Researcher: An arginine on one of the target's helices meets the nanobody's CDR2 loop, next to a patch of leucine, isoleucine and alanine. The target is a ProQ/FINO family protein from Enterobacteriaceae.

Target sequence: MKKYSLPGVSAPQHTEAPTQDSSPTAARKPLSKRQRKNRKYHRNWLARLAKMWPQAFDLQNPRPLAVGIMDAIAAELNAMGIGGLGTSRIAVHHHTTRINYLRALAAGGPRYNLHGEPEGEVTAEQQQRAAETLKAIAEKIGMSVNEGEP

Starting nanobody: QVQLVESGGGSVQAGGSLRLSCAASGYSSSNPFLGWFRQAPGKEREGVAALIAGVDPKYYADSVKGRFTVSLDNAKNTVYLQMNSLKPEDTALYYCAAFEIELYGGGVTILRSYWGQGTQVTVSA

A model of the two together, with the target as the first chain:
Amino acid sequence: MKKYSLPGVSAPQHTEAPTQDSSPTAARKPLSKRQRKNRKYHRNWLARLAKMWPQAFDLQNPRPLAVGIMDAIAAELNAMGIGGLGTSRIAVHHHTTRINYLRALAAGGPRYNLHGEPEGEVTAEQQQRAAETLKAIAEKIGMSVNEGEP
Amino acid sequence: QVQLVESGGGSVQAGGSLRLSCAASGYSSSNPFLGWFRQAPGKEREGVAALIAGVDPKYYADSVKGRFTVSLDNAKNTVYLQMNSLKPEDTALYYCAAFEIELYGGGVTILRSYWGQGTQVTVSA
């Protein structure tokens, strides 16, 4: 795995920046076996969320999620009498850090709840932050891909 | 899957212009990162220009800023590299590339890369 540290990439619930994040200049390393297994697990769980709430989690054409989306998921899982909130929080974080989701944030406009209804809006600050993150991704990849790619 | 075919290379005198094209088949919105790379004889491959579909601004290597412009025609799934004011040091095999990337663990992961076979650009003094 080629790991690039990207300032400003965050989900709403994970916007606190720990002071111990890896430097963006850190040497690129392949994913460990455990990291690959965890990534597969989280991607499978995201696919499950998209089946459960297809109006919220359109993986091909994502739209900005309502700020309270995790509270809504928690309420519905509780009503169904099933678990999986912790894993769902991780899967939502994965979804909201995807490039296509960041593109949706950078475009701005309404946020949508678990059932696809408008609920809130992307702020100008959130929109700008997403655009800056996308720029940083493009720069990082363009600088780094020349190192040992097949 | 994704296949990339470059065209537009050739020979030109210094100061001239060329436009490279990269036709992408099998390309989808899941591969929005696109770029041009080049490799001169005896040198490592380097990034030249890159974009994310639908996102401004674009990335350019310092050596080509102001001379090269990357763009994407979404309707034709074609990436262009307009090269102006060409210099002999721009001589290289130019590659189009597309990437599947994921943001995970606070960083960017390249899941797959797709590369064309390249098109030769030769700039004579």
């Amino acid at each position: 795995m080629k790991k690039y540290s990207l300032p400003g990439v965050s989900a709403p619930q994970h916007t606190e920046a720990p002071t111990q994040d890896s430097s963006p200049t850190a040497a690129r390393k392949p994913l460990s076996k455990r990291q690959r297994k965890n990534r597969k697990y989280h991607r499978n769980w995201l696919a499950r969320l998209a089946k459960m709430w297809p109006q919220a989690f359109d993986l091909q054409n994502p739209r900005p999620l309502a700020v309270g989306i995790m509270d809504a998921i928690a309420a519905e899982l509780n009503a169904m009498g099933i678990g999986g909130l912790g894993t769902s929080r991780i899967a939502v974080h994965h979804h909201t850090t995807r490039i296509n989701y960041l593109r949706a944030l950078a475009a701005g406009g309404p946020r949508y709840n678990l059932h696809g209804e408008p609920e809130g809006e992307v702020t100008a600050e959130q929109q700008q932050r997403a655009a800056e993150t996308l720029k940083a991704i493009a720069e990082k990849i363009g600088m780094s891909v020349n190192e040992g790619e097949p | 899957q994704v296949q990339l075919v470059e065209s537009g290379g050739g020979s030109v005198q210094a100061g001239g212009s060329l436009r490279l094209s990269c036709a992408a088949s099998g390309y989808s919105s899941s591969n929005p990162f696109l770029g041009w790379f080049r490799q001169a004889p005896g040198k490592e491959r380097e990034g030249v220009a890159a974009l994310i579909a639908g996102v401004d601004p674009k990335y350019y290597a310092d050596s080509v800023k102001g001379r090269f412009t990357v763009s994407l025609d979404n309707a034709k799934n074609t990436v262009y590299l307009q090269m102006n004011s060409l210099k002999p040091e721009d001589t290289a095999l130019y590659y189009c590339a597309a990437f599947e990337i994921e943001l995970y663990g606070g960083g960017v992961t390249i899941l797959r890369s797709y590369w064309g076979q390249g098109t030769q650009v030769t700039v004579s003094a």

How should I read the results?

Modeller: All structures and binding effects here are computed, and none has been checked by experiment. Numbering runs sequentially along each chain, with no antibody scheme. Each design is compared with the parent sequence, the best one so far.

Researcher: What does G54F/Y59E/G105W/T109R do?

Modeller: Predicted affinity falls. In the parent, CDR2's Tyr59 lies against target Glu139, Gly142 and Met143, and CDR3's Thr109 touches target Leu31, while both glycines contribute little contact. A glutamate near Glu139 could be repelled, but the variant has no reliable pose and no swap can be singled out.

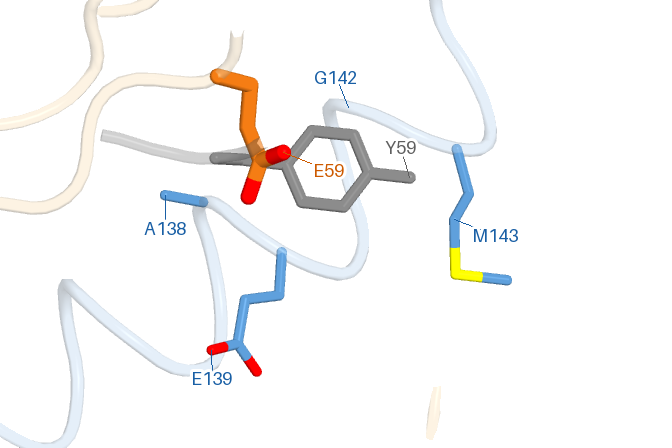
Y59E near target Glu139, Gly142 and Met143, with the old side chain gray, the new one orange and target residues blue. Only one of the repeated predictions is pictured each time, with dashes for its possible hydrogen bonds; only those that persist from model to model count as bonds in the text.

Researcher: And S29G/Y59D/L103P/L111N?

Modeller: It comes out behind in the prediction, with its placement uncertain. The parent's Ser29, in CDR1, has a backbone hydrogen bond to target Asn100. In CDR3, Leu111 touches target Arg39, and Leu103 nestles against target Thr97, Leu102 and Ile137. Proline may distort that loop, and aspartate again puts an acid near target Glu139.

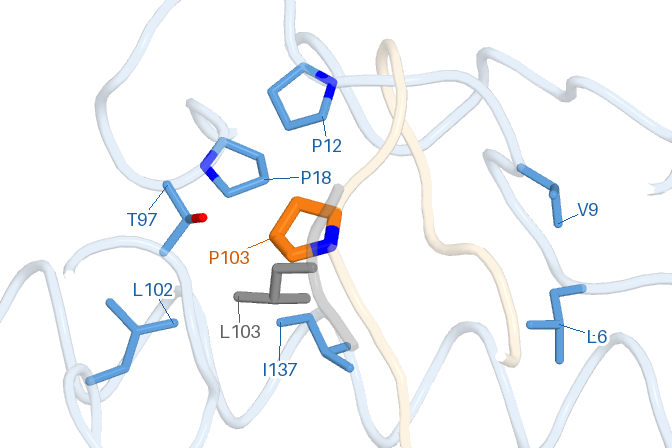
L103P with target Thr97, Leu102 and Ile137.

Researcher: What about I52V/R112K?

Modeller: Predicted binding is improved, so this becomes the parent sequence. In CDR2, the shorter Val52 keeps target Arg103 and Leu134 but loses Ala138. Position 112 makes no lasting contact either way. Binder Phe33, Phe37 and Val55 gain contacts while Val108 and Leu111 lose some, so the benefit may come from a small resettling.

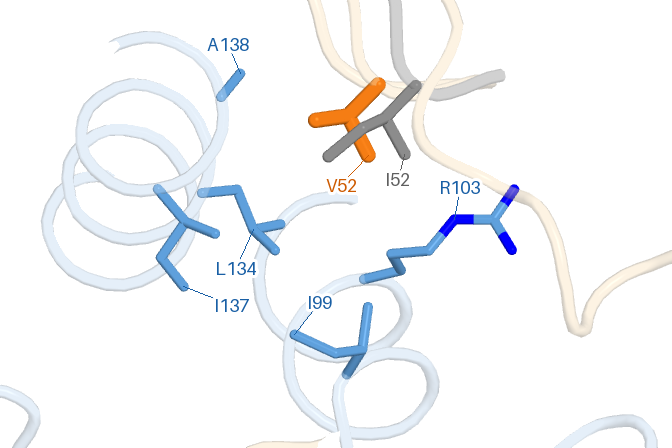
I52V beside target Arg103, Leu134 and Ala138.

Researcher: How does L103W fare?

Modeller: Predicted binding is unchanged, and the parent stays. Binder Leu103 now contacts target Ile99 and Ile137, whereas tryptophan reaches Thr97, Leu102, Thr133 and Ile137. The pose moves, and framework Gly47 loses its backbone hydrogen bond to target Gly142, which may offset the broader packing.

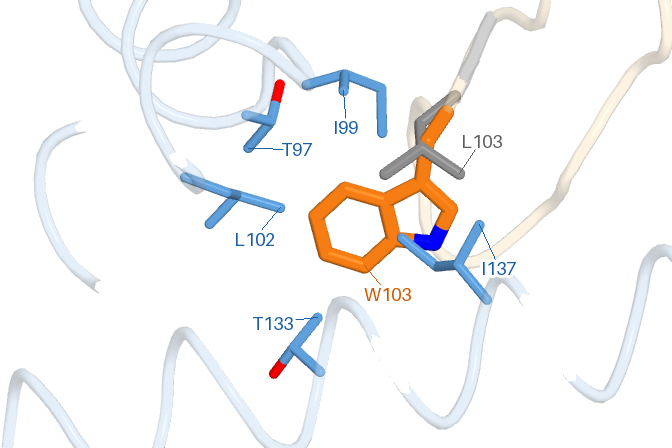
L103W among target Thr97, Ile99, Leu102, Thr133 and Ile137.

Researcher: What happens with G54I/F99V?

Modeller: Predicted affinity falls sharply. Binder Phe99, in CDR3, rests on target Ile141 and Val145, while Gly54 has no stable contact. Isoleucine could strain a CDR2 turn suited to glycine, but without a dependable pose the two effects cannot be separated.

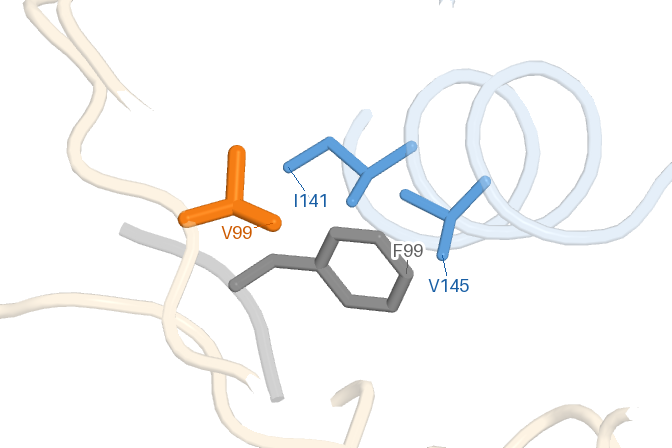
F99V next to target Ile141 and Val145.

Researcher: And V52S/Y104T?

Modeller: The pair is computed to be unfavorable and gives no clear pose. Binder Tyr104, in CDR3, lies along target Asn38, Arg39 and His42 and hydrogen-bonds to the histidine. Threonine probably cannot reach as far, and serine at 52 offers less nonpolar surface to target Leu134. Either could matter.

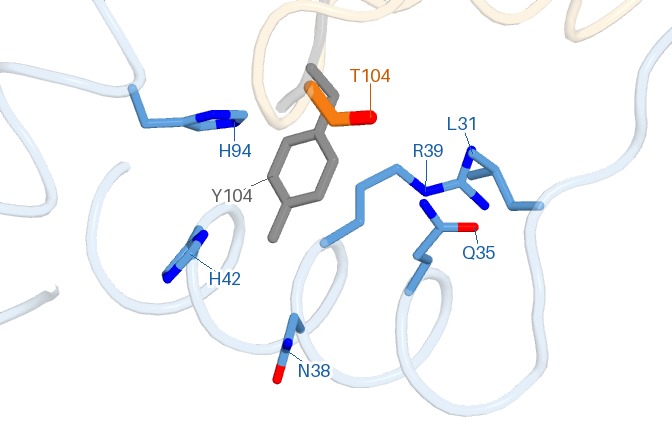
Y104T overlaid on the parent's pose, near target Asn38, Arg39 and His42.

Researcher: What does K58R/Y59R/T109A give?

Modeller: It comes out far behind in the prediction. Binder Lys58 and Thr109 only graze target Lys135 and Leu31, respectively, while Tyr59 leans on Glu139. Arginine might seem a natural partner for that acid, yet no convincing pose emerges. The tyrosine ring may matter more than charge, although it is never swapped alone.

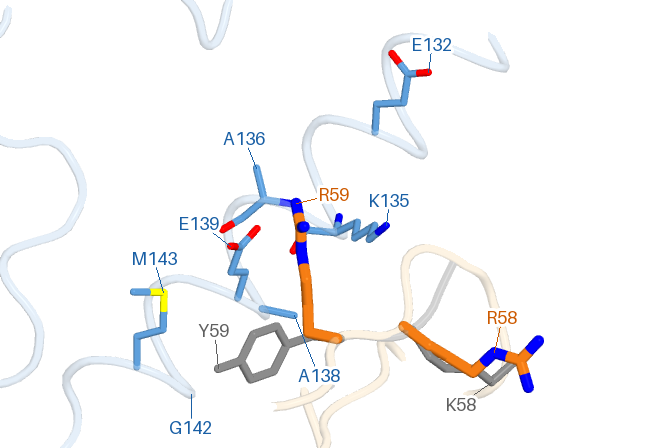
Y59R/K58R overlaid on the parent's pose, near target Lys135 and Glu139.

Researcher: How about S29L/S113Y?

Modeller: Predicted binding is reduced. Binder Ser29 has its backbone bond to target Asn100, and Ser113 in CDR3 just brushes target Glu147. Larger side chains might crowd these polar spots, but the pose is too uncertain to tell.

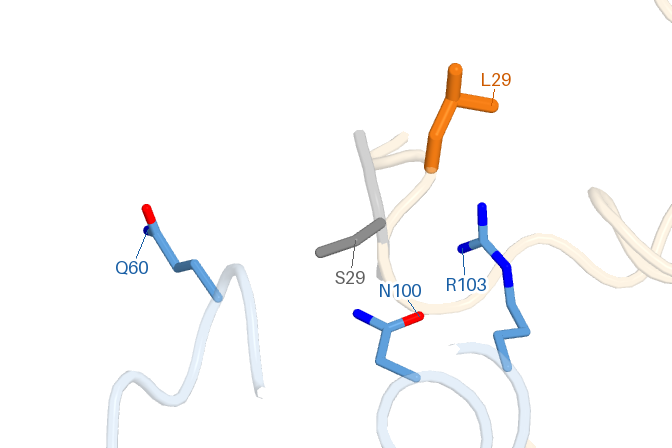
S29L near target Gln60, Asn100 and Arg103.

Researcher: And G106I/V108D, both in CDR3?

Modeller: Predicted affinity falls, and the complex is poorly defined. Binder Gly106 skims target Gln20 and Pro24, while Val108 sits against Ile137. Aspartate would put a charge on that hydrophobic surface, a plausible cost, though the isoleucine may contribute too.

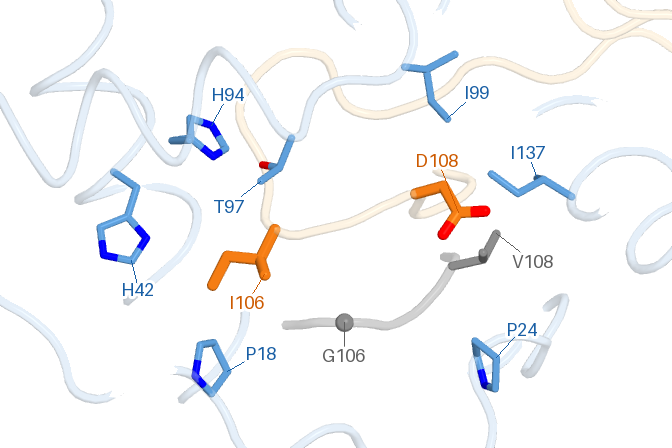
V108D/G106I overlaid on the parent's pose, with target Pro24 and Ile137.

Researcher: What does G107I do in the same loop?

Modeller: This swap is computed to be favorable and joins the parent sequence. The glycine has no consistent contact, whereas isoleucine reaches target Lys29 and Leu31. Binder Tyr104 also gains Leu31. Covering that leucine apparently outweighs losing the Gly47 backbone bond and binder Leu103's contact with target Ile137.

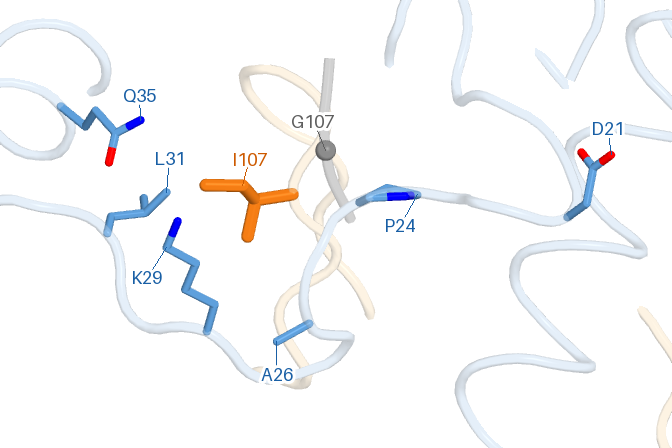
G107I beside target Lys29 and Leu31.

Researcher: What about P57V/L111K?

Modeller: Predicted affinity rises, and both swaps carry forward. In CDR2, Val57 keeps proline's contacts with target Ala131 and Lys135 and adds Leu134, while binder Val55 moves from Ala131 and Leu134 to Ala107. Lys111 replaces a leucine that no longer makes steady contact, and it lies near the like-charged target Arg43. The valine's packing looks the likelier benefit, but it is not isolated.

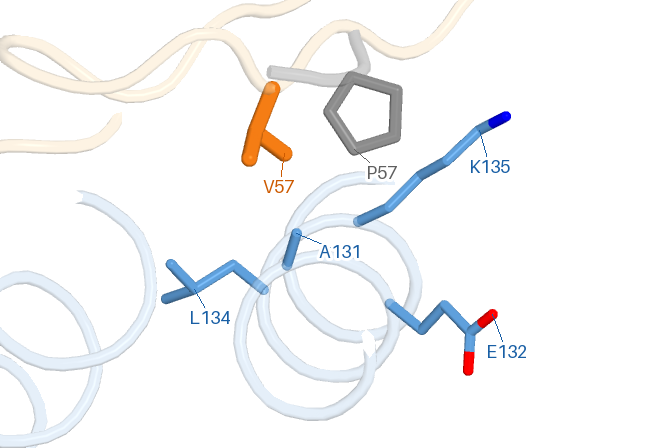
P57V with target Ala131, Leu134 and Lys135.

Researcher: And G54Y/E102Y?

Modeller: Predicted binding is greatly reduced. Binder Glu102, in CDR3, forms salt bridges with target Arg39 and Arg43. Tyrosine still touches Arg39 but cannot supply the negative charge. Tyr54 leans on target Arg103, which glycine only grazes, and binder Tyr104 and Ile107 both lose target Leu31.

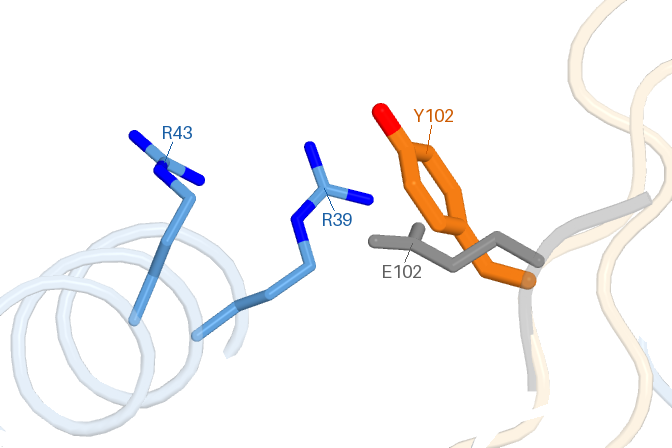
E102Y facing target Arg39 and Arg43.

Researcher: What does G54Y do alone?

Modeller: It comes out behind in the prediction, though by less than the pair. The tyrosine hardly engages target Arg103 and the pose shifts, consistent with position 54 preferring glycine. The comparison also suggests that losing the Glu102 salt bridges carries its own cost.

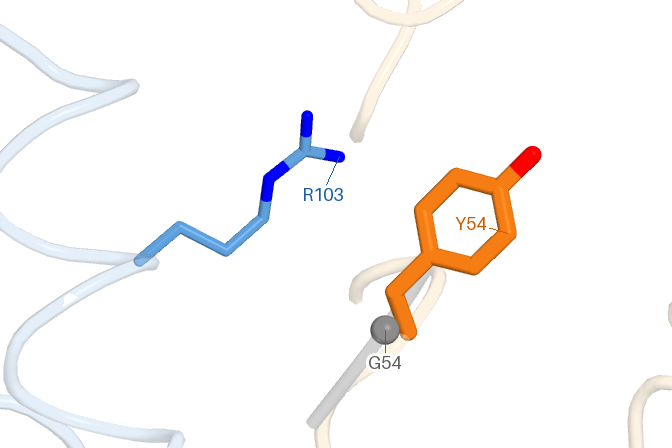
G54Y next to target Arg103.

Researcher: How does F33Y/V52I/A53R fare?

Modeller: Predicted binding is about the same, so the parent stands. In CDR1, Tyr33 keeps target Ala138 and Ile141 but gives up phenylalanine's contacts with Ile99 and Ile137. Ile52 touches the same residues as valine. Arg53 keeps alanine's backbone hydrogen bond to target Arg103 while bringing a like charge close. Binder Ser29 gains a backbone bond to that arginine and Tyr59 gains target Ala138, so gains and losses may cancel.

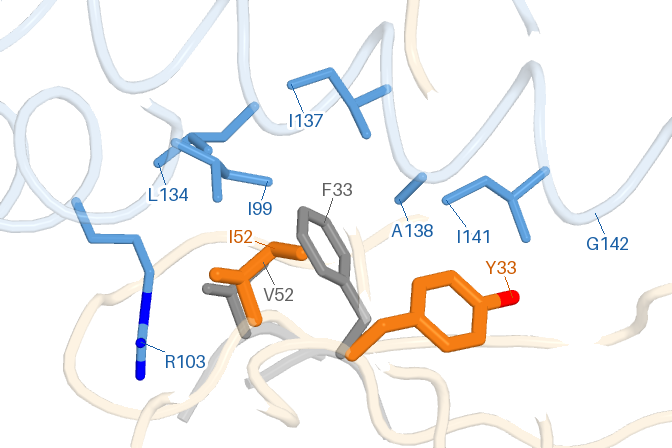
F33Y/V52I among target Ile99, Arg103, Leu134, Ala138 and Ile141.

Researcher: And F33Y/V52I/A53R/V55T?

Modeller: This design comes out ahead in the prediction and becomes the parent sequence. The shared swaps behave as before, so V55T makes the difference in this setting. In CDR2, Thr55 keeps valine's contacts with target Arg103 and Ala106 but drops Ala107, and binder Val108 regains target Ile141. A hydroxyl may suit the arginine's surroundings, though the contacts do not clearly explain the gain.

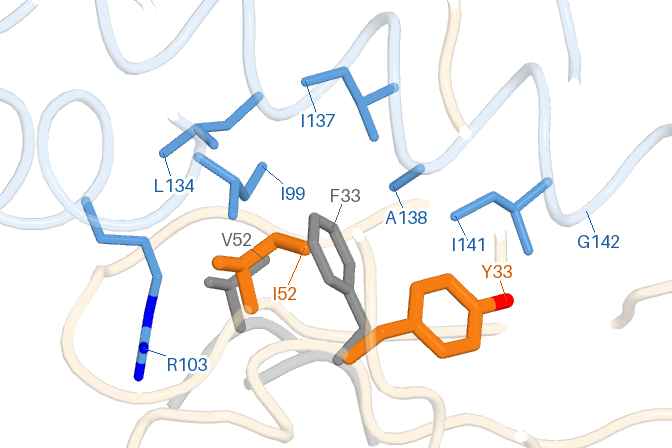
F33Y/V52I in the design with V55T, near target Arg103, Leu134, Ala138 and Ile141.

Researcher: What does N31T/F99A/T109I do?

Modeller: Predicted affinity rises, and all three swaps are kept. Binder Ile109 settles on target Leu31, which threonine no longer holds, while Ile107 lets it go. Position 31 in CDR1 has no steady contact before or after. Ala99 gives up phenylalanine's contact with target Ile141, so that ring is dispensable here. No swap can take the credit alone.

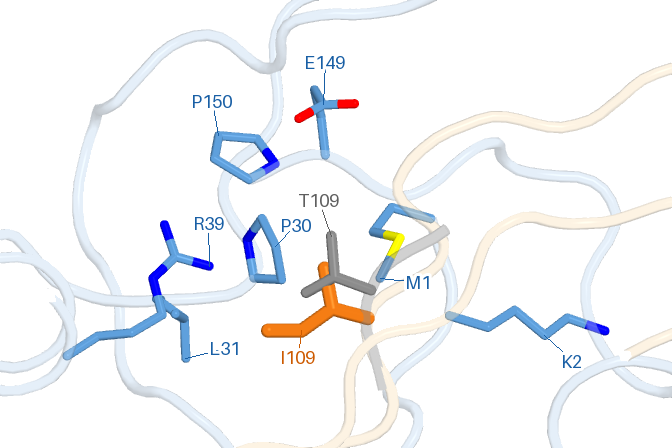
T109I beside target Leu31.

Researcher: Which design is best overall?

Modeller: That last one, which comes out far ahead of the start in the prediction and has a confidently modelled interface. It carries N31T/F33Y/A53R/V55T/P57V/F99A/G107I/T109I/L111K/R112K, with position 52 back to isoleucine.

Final sequence: QVQLVESGGGSVQAGGSLRLSCAASGYSSSTPYLGWFRQAPGKEREGVAALIRGTDVKYYADSVKGRFTVSLDNAKNTVYLQMNSLKPEDTALYYCAAAEIELYGGIVIIKKSYWGQGTQVTVSA

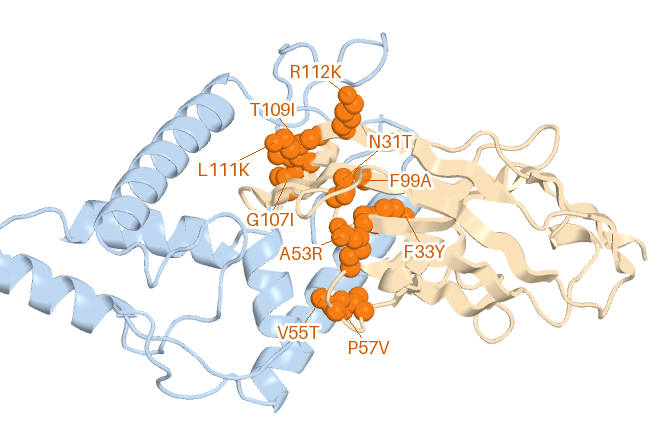
The whole final complex, with the target pale blue, the binder pale orange and side chains that differ from the start as orange spheres.

Researcher: So what does this target want from a binder?

Modeller: The predictions favor hydrophobic cover for target Ile99, Leu134, Ile137, Ala138 and Ile141. That comes from an aromatic at binder position 33 and aliphatic side chains at 52, 57, 101, 103, 108 and 110. They also favor an isoleucine at 107 or 109 reaching target Leu31.

On the polar side, they favor binder Glu102 against target Arg39 and Arg43, Tyr104 bonded to His42, and Tyr59 along Lys135, Ala138 and Glu139. Target Arg103 takes backbone hydrogen bonds from binder positions 29 and 53, with threonine alongside at 55.

Avoid bulk at binder position 54 and loss of the acid at 102. Extra size at 103 brings no predicted gain. Charges at 59 or 108, proline at 103 and short polar residues at 52 or 104 also look risky, though that evidence comes only from combined swaps.